Side-chain replacements in a minibinder against a CagY repeat protein

The starting design is a 64-residue minibinder of three helices, set against helices of a bacterial CagY family CD-EC repeat-containing protein.

Target sequence, possibly one domain of the protein: LENQALDCLKNAKTEAEKKRCVKDLPKDLQKKVLAKESVRVYLDCVSKAKNEAERKECEKLLTPEARKLLEEAKESVKAYLDCVSQAKTEAEKQECEKLLTPEAKKLLEEEAKKSVRAYLDCVSQAKNEAEKKECEKLLTPEARKLLENQALDCLKNAKTEAEKKRCVKDLPKDLQKKVLAKESVRVYLDCV

Starting binder sequence: SSSSSSSISEEDLDFLLAIAAALAVLFGVDIDSLLRILRRLREAAKNGASIEELVELIKEIFFS

A model of the two together, with the target as the first chain:
Amino acid sequence: LENQALDCLKNAKTEAEKKRCVKDLPKDLQKKVLAKESVRVYLDCVSKAKNEAERKECEKLLTPEARKLLEEAKESVKAYLDCVSQAKTEAEKQECEKLLTPEAKKLLEEEAKKSVRAYLDCVSQAKNEAEKKECEKLLTPEARKLLENQALDCLKNAKTEAEKKRCVKDLPKDLQKKVLAKESVRVYLDCV
Amino acid sequence: SSSSSSSISEEDLDFLLAIAAALAVLFGVDIDSLLRILRRLREAAKNGASIEELVELIKEIFFS
């Protein structure tokens, strides 16, 4: 049923023809079929685009539903690739693949937020470095990435040295080094 | 650094993977199928596939 509508839209040349292709479908299915077709047209546009500005113009072809899904997919793919870049084994890389589904990504994000909160509460009550080190056990891999990304964003917006220190002070020491190294590279690249 | 793969940038590959994931949601493709599709796209890029070739692969997967 949807496949027939998609084949119809593939051959439609006018808006009247497109409306006829989906007319007999329930309205929620009409939206889904039109979103699918808009992505197909978008793909053709992207394949011909020569630069990022032309690729951005292709986004005008997307329905609002398709555009929202593409933005969500960009977040999931980014999370997946960051996860894979830090993975050391094939088993760890396979765990990263869970970040590609929107449902699993949302669940992992909720768990990561809880893990970060528990970690920060633990660190705030710690009296020494050994106790802070023990708090790190509360961080899931996803929570460590959430902390890293939040710190990088914090540093990007920091205006003073005191603000920069606050951005990283509660991080595990290995994460502090990583975040500061990444920020130094970003600042250096902005100068050139 | 990069560059064992010569014809498509990592940024462009990431972009195409996002499009495939969006299509997977629209078509109701389960996660195991999505993972196979993304792996297939990554392998094609590793073997030198261009943006146009990857787009045609995505279209074949979802719109054939």

Binder helix 1 lays F15, I19, A22, L23 and L26 along a largely nonpolar surface that includes target V39, Y42, L43, V46, L69 and L70. Helix 2 meets target E97, L100 and T101, and helix 3 runs from target K36 to S47. Nothing here is measured in a laboratory: the structures are computed, and so is every outcome.

Binder I51, in helix 3, has no lasting contact with the target. Would the I51F mutant be expected to bind less well than the starting design?

Result: No, better binding is expected, and this mutant becomes the running best. F51 rests against target V46, S47 and R55, so the larger ring probably spans a gap that isoleucine leaves open.

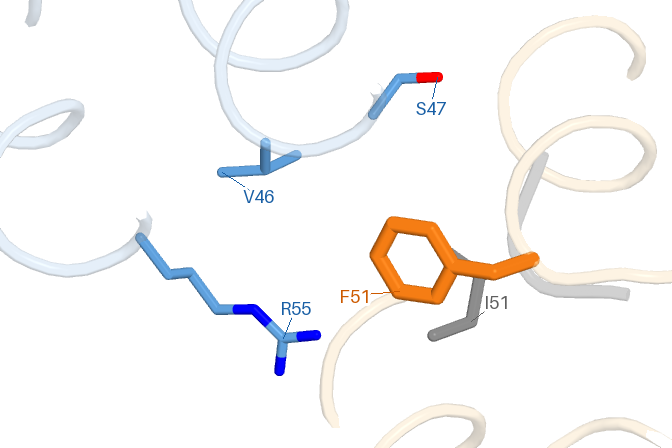
Binder I51F beside target V46, S47 and R55, with the old side chain gray, the new one orange and target residues blue. Here and below, any dashes link polar atoms that lie close in one sampled model; the description keeps to bonds found in a majority of the models.

In helix 1, A22 touches target L69 and L70, L23 touches target V39, and L26 touches target A35, K36 and L69. Does a mutant combining A22V, L23D and L26F with F51H, at the newly added ring, retain, exceed or fall short of the running best's predicted binding?

Result: It is predicted to fall far short and is set aside. No reliable placement on the target emerges. Burying aspartate against nonpolar target V39 is a plausible cause, though the replacements cannot be separated.

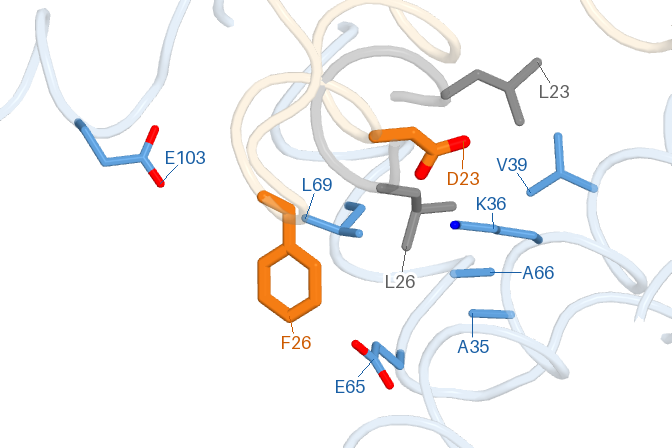
L26F and L23D laid onto the earlier pose, near target A35, K36, V39 and L69.

Binder S1 makes no steady contact, A21 grazes target A73 and V77, A22 meets target L69 and L70, and K59 forms a salt bridge with target D44. Is the combination S1N, A21V, A22L and K59N expected to enhance or reduce affinity?

Result: It is expected to enhance it, and all four replacements are carried forward. V21 settles on target A73 and L22 extends to target V39, while N59 gives up the salt bridge. Fuller nonpolar packing along helix 1 may outweigh that loss.

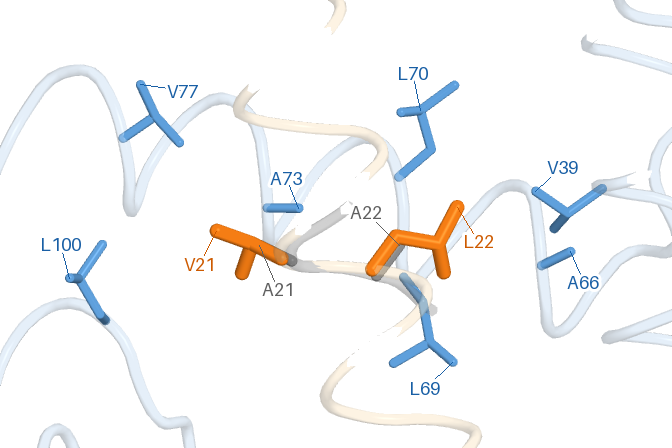
A22L and A21V with target V39, L69, L70, A73 and V77.

Earlier in helix 1, E10 has no regular partner, F15 now lies against target Y42 and K74, and A18 against target A73 and K74. Judge the mutant with E10Q, F15L and A18L: does predicted binding drop?

Result: No, it climbs in the prediction, making this the running best. The binder shifts, with Q10 on target S85, L15 on target V46 and R55, and L18 adding target L70. Binder D14 and L17 also reach target L81. Moving bulk from position 15 to 18 may seat the helix more evenly.

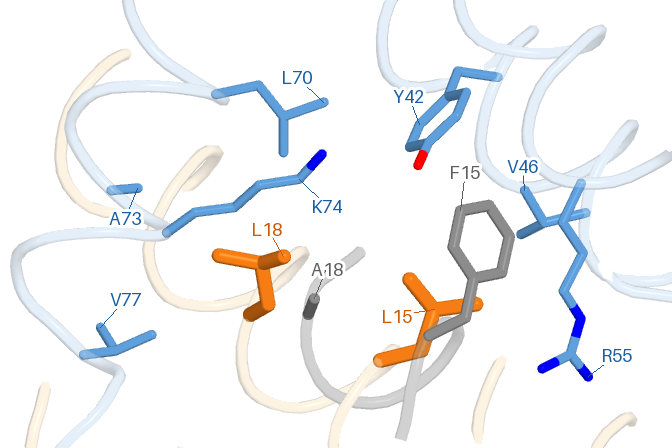
A18L and F15L among target Y42, V46, R55, L70, A73 and K74.

Binder L16 brushes target L43, loop residue D30 pairs with target K145 while near target E142, and R39 in helix 2 pairs with target E97. Would weaker binding be expected with L16K, D30F and R39Q?

Result: Yes, much weaker binding is predicted. The mutant's position is too uncertain to read contacts from, but removing the charges behind both salt bridges is a likely contributor.

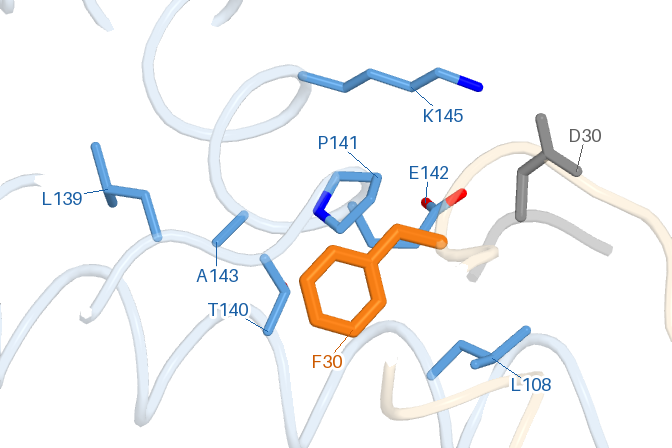
D30F superimposed on the earlier pose, near target L108, P141, E142 and K145.

Binder D12 pairs with target R55, L22 contacts target V39, L69 and L70, and F51 covers target V46 and S47. With D12Y, L22M and F51Q, does modelled binding match, exceed or fall short of the running best's?

Result: It is predicted to roughly match it, and the running best is unchanged. Y12 leans on target V46, M22 keeps target L69 and L70, and Q51 only skims target S47. Tyrosine may make up for the packing lost at position 51.

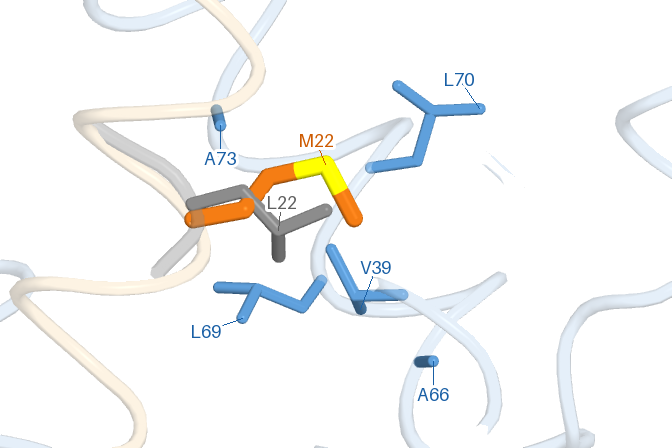
L22M beside target V39, L69 and L70.

Binder L15 sits on target V46 and R55, and I19 on target Y42 and L43. R42 in helix 2 hydrogen-bonds to target Y80, bridges to target E90 and E97, and lies along target K93. Are L15Y, I19Y and R42N together expected to be affinity-enhancing or affinity-reducing?

Result: They are expected to be reducing. Both tyrosines find contacts, including a hydrogen bond from Y15 to target Y42, but N42 keeps only the bond to target Y80. The lost salt bridges may explain the decline, as may crowding by the rings.

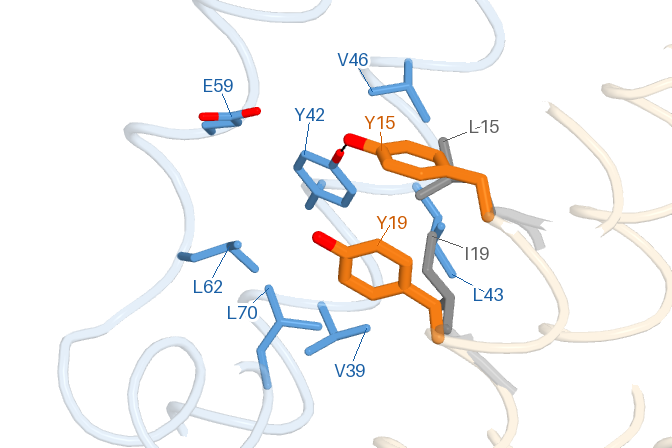
I19Y and L15Y with target Y42, L43, V46 and L70.

Binder Q10 touches target S85, L18 nestles among target L70, A73 and K74, and F63 in helix 3 lies on target K36 and R40. Judge the mutant with Q10K, L18K and F63L: does modelled binding drop?

Result: Yes, modelled binding drops sharply. K18 meets target K74 and V77 but leaves L70 and A73, and L63 loses target K36. Lysine probably suits a nonpolar site beside another lysine poorly, although it is not tested alone.

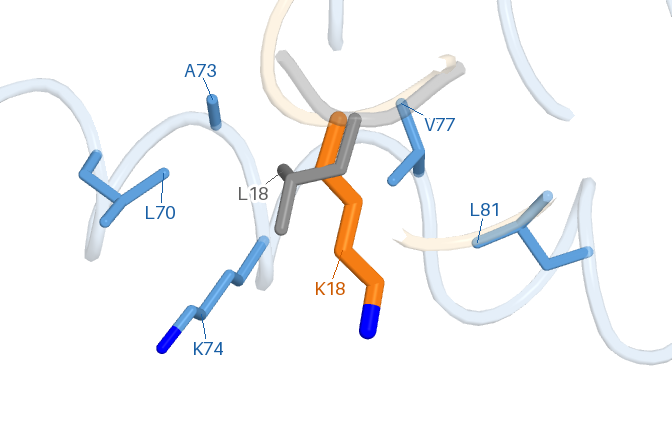
L18K near target L70, A73, K74 and V77.

Binder R42 bridges to target E90 and E97, I58 touches target L43, and F63 spans target K36 and R40. Would a mutant with R42E, I58V and F63L be expected to bind less well than the running best?

Result: Yes, far weaker binding is expected. E42 pairs with target K93 and touches target V84. V58 keeps its contact, and L63 trades target K36 for a backbone hydrogen bond with target K10. The new bonds seem poor compensation for placing a negative charge near the target's glutamates and removing a ring.

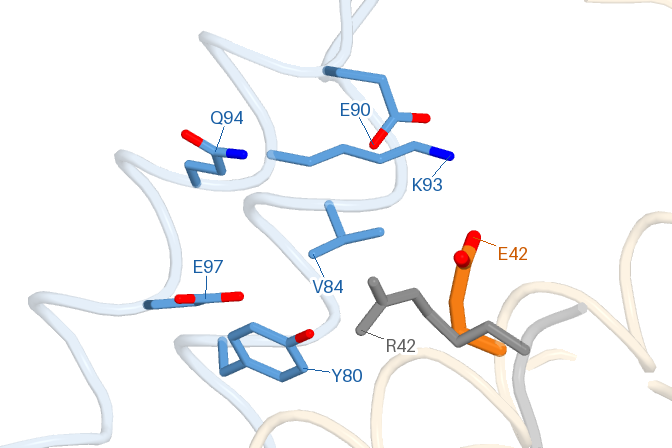
R42E among target Y80, V84, E90, K93 and E97.

Binder G28, in a loop, hydrogen-bonds backbone to backbone with target E142. L15 contacts target V46 and R55, N59 grazes target R40 and L43, and F63 contacts target K36 and R40. Does a mutant with L15P, G28A, N59S and F63N retain, exceed or fall short of the running best's computed binding?

Result: It is computed to fall far short, with no dependable bound arrangement. Proline may disrupt helix 1, and the loop may need the backbone freedom of glycine.

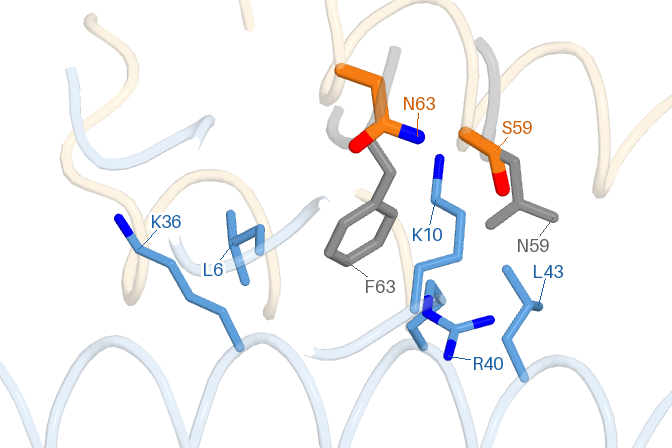
F63N and N59S overlaid on the earlier pose, by target K36, R40 and L43.

Binder E52, in helix 3, makes only glancing contact with target S47. Is E52Y expected to enhance or reduce affinity?

Result: It is expected to reduce it greatly. Y52 finds no stable partner. Elsewhere, binder Q10 leaves target S85, binder L38 leaves target Y80, and binder K46 takes over target E90 from R42. These scattered changes do not clearly explain so large a loss.

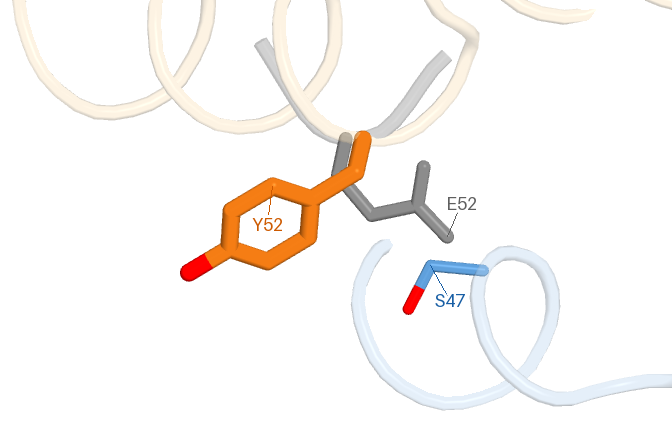
E52Y beside target S47.

Binder D14 touches target L81, L15 and F51 share target V46, and G28 bonds to the backbone of target E142. Judge the mutant with D14I, L15V, G28S and F51E: does predicted binding drop?

Result: Yes, it is predicted to drop steeply. I14 keeps target L81, but V15 loses target R55 and E51 hardly reaches the surface. S28 exchanges the backbone bond for contacts with target K32 and T140. Thinner packing and an altered loop could both contribute.

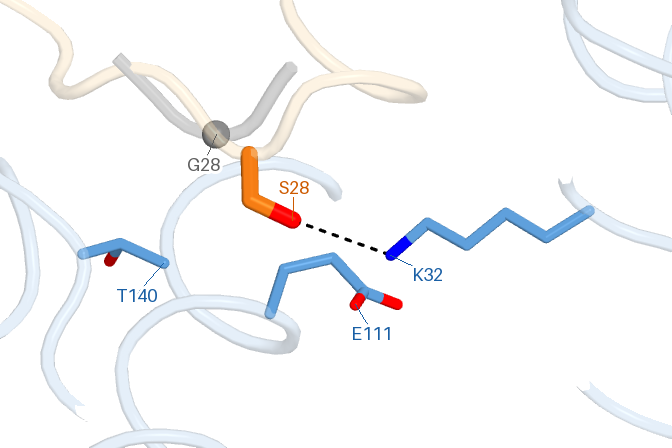
G28S with target K32, E111 and T140.

Binder L16 skims target L43, L23 rests on target V39, and V55 in helix 3 rests on target L43. Would weaker binding be expected with L16V, L23I and V55D?

Result: No, comparable binding is predicted, and the running best stays. V16 falls out of contact and I23 keeps target V39. D55 remains on target L43 and hydrogen-bonds to target S47, which may offset repulsion from target D44.

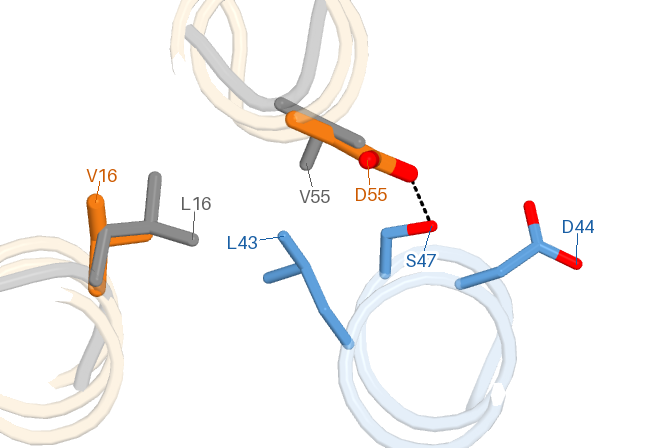
V55D and L16V near target L43, D44 and S47.

Binder L15 and I19 cover target Y42, L43, V46 and R55 between them, L35 in helix 2 touches target E97, and F63 touches target K36 and R40. With L15E, I19V, L35R and F63Y, does modelled binding match, exceed or fall short of the running best's?

Result: It is predicted to fall far short. E15 bonds to target Y42 and R55, R35 to target T101, and Y63 to the backbone of target K36 and R40. Yet packing by binder 15 on target V46 and by binder 19 on target Y42 disappears. Polar groups must shed water to pair, so the new bonds may not repay that loss.

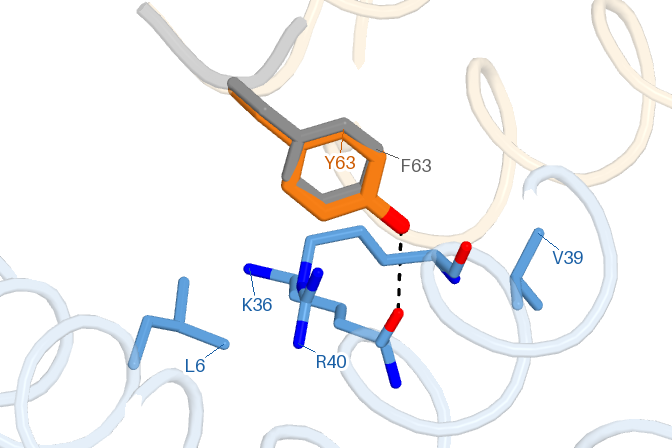
F63Y beside target L6, K36, V39 and R40.

Binder V25, in helix 1, fits among target L69, L107, L108 and E111, while R39 pairs with target E97 and V55 touches target L43. Are V25Y, R39H and V55H together expected to enhance or reduce affinity?

Result: They are expected to reduce it strongly. The binder shifts, Y25 lies toward target A73, S76, L100 and P102, and helix 1 releases target L81 and S85. H39 loses the salt bridge, while H55 touches target L43 and D44. Tyrosine may be too large for the valine's site.

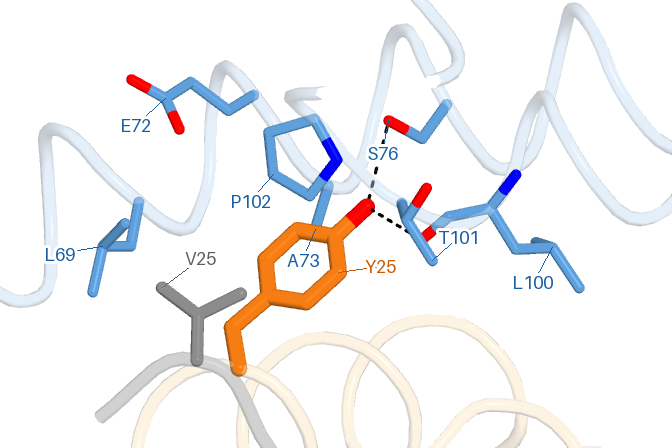
V25Y with target L69, A73, S76, L100 and P102.

Binder L15 contacts target V46 and R55, V25 occupies the site by target L108, and R39 and R42 both pair with target E97. Judge the mutant with L15E, V25A, R39S and R42I: does computed binding drop?

Result: Yes, computed binding drops a long way. E15 hydrogen-bonds to target Y42, A25 keeps only target L69 and L107, S39 has no partner, and I42 merely rests on target E97. Lost packing and lost salt bridges probably add up.

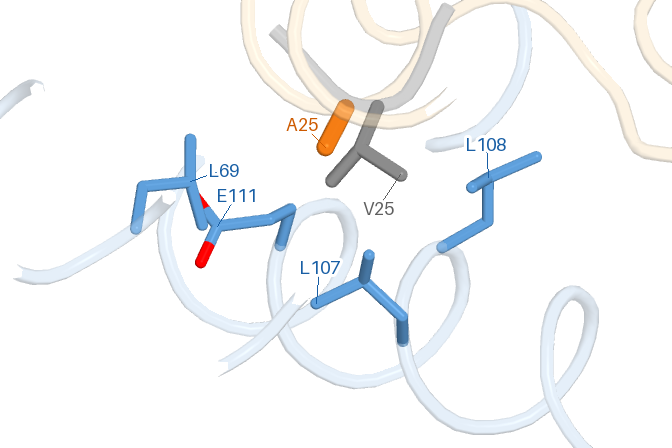
V25A among target L69, L107, L108 and E111.

The overall best is the fourth mutant, carrying S1N, E10Q, F15L, A18L, A21V, A22L, I51F and K59N. It is predicted to bind far better than the start, and its interface is modelled with confidence.

Final binder sequence: NSSSSSSISQEDLDLLLLIAVLLAVLFGVDIDSLLRILRRLREAAKNGASFEELVELINEIFFS

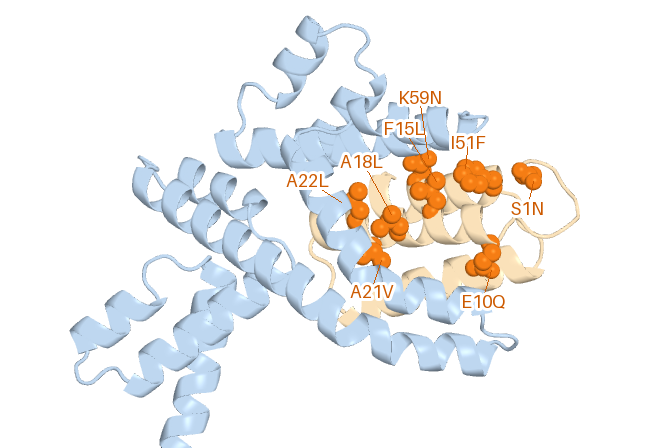
The whole final complex, with the target pale blue, the binder pale orange and side chains that differ from the start as orange spheres.

The predictions favor a nonpolar face on binder helix 1, with leucines at 15, 18 and 22, isoleucine at 19 and valines at 21 and 25, covering target V39, L43, V46, L69, L70 and V77. Methionine at 22 and isoleucine at 23 appear tolerable. In helix 3 they favor F63 against target K36 and R40, and F51 against target V46. I51F is the only gain isolated by a single replacement, so the other preferences are inferred from combinations.

Around that face, the predictions favor binder R39 and R42 opposite the acidic patch of target E90 and E97, with G28 and D30 in the loop by target E142 and K145. They disfavor mutants that put charge at binder 15, 18 or 23, introduce proline into helix 1, enlarge or shrink V25, remove the helix 2 arginines, or place tyrosine at 52.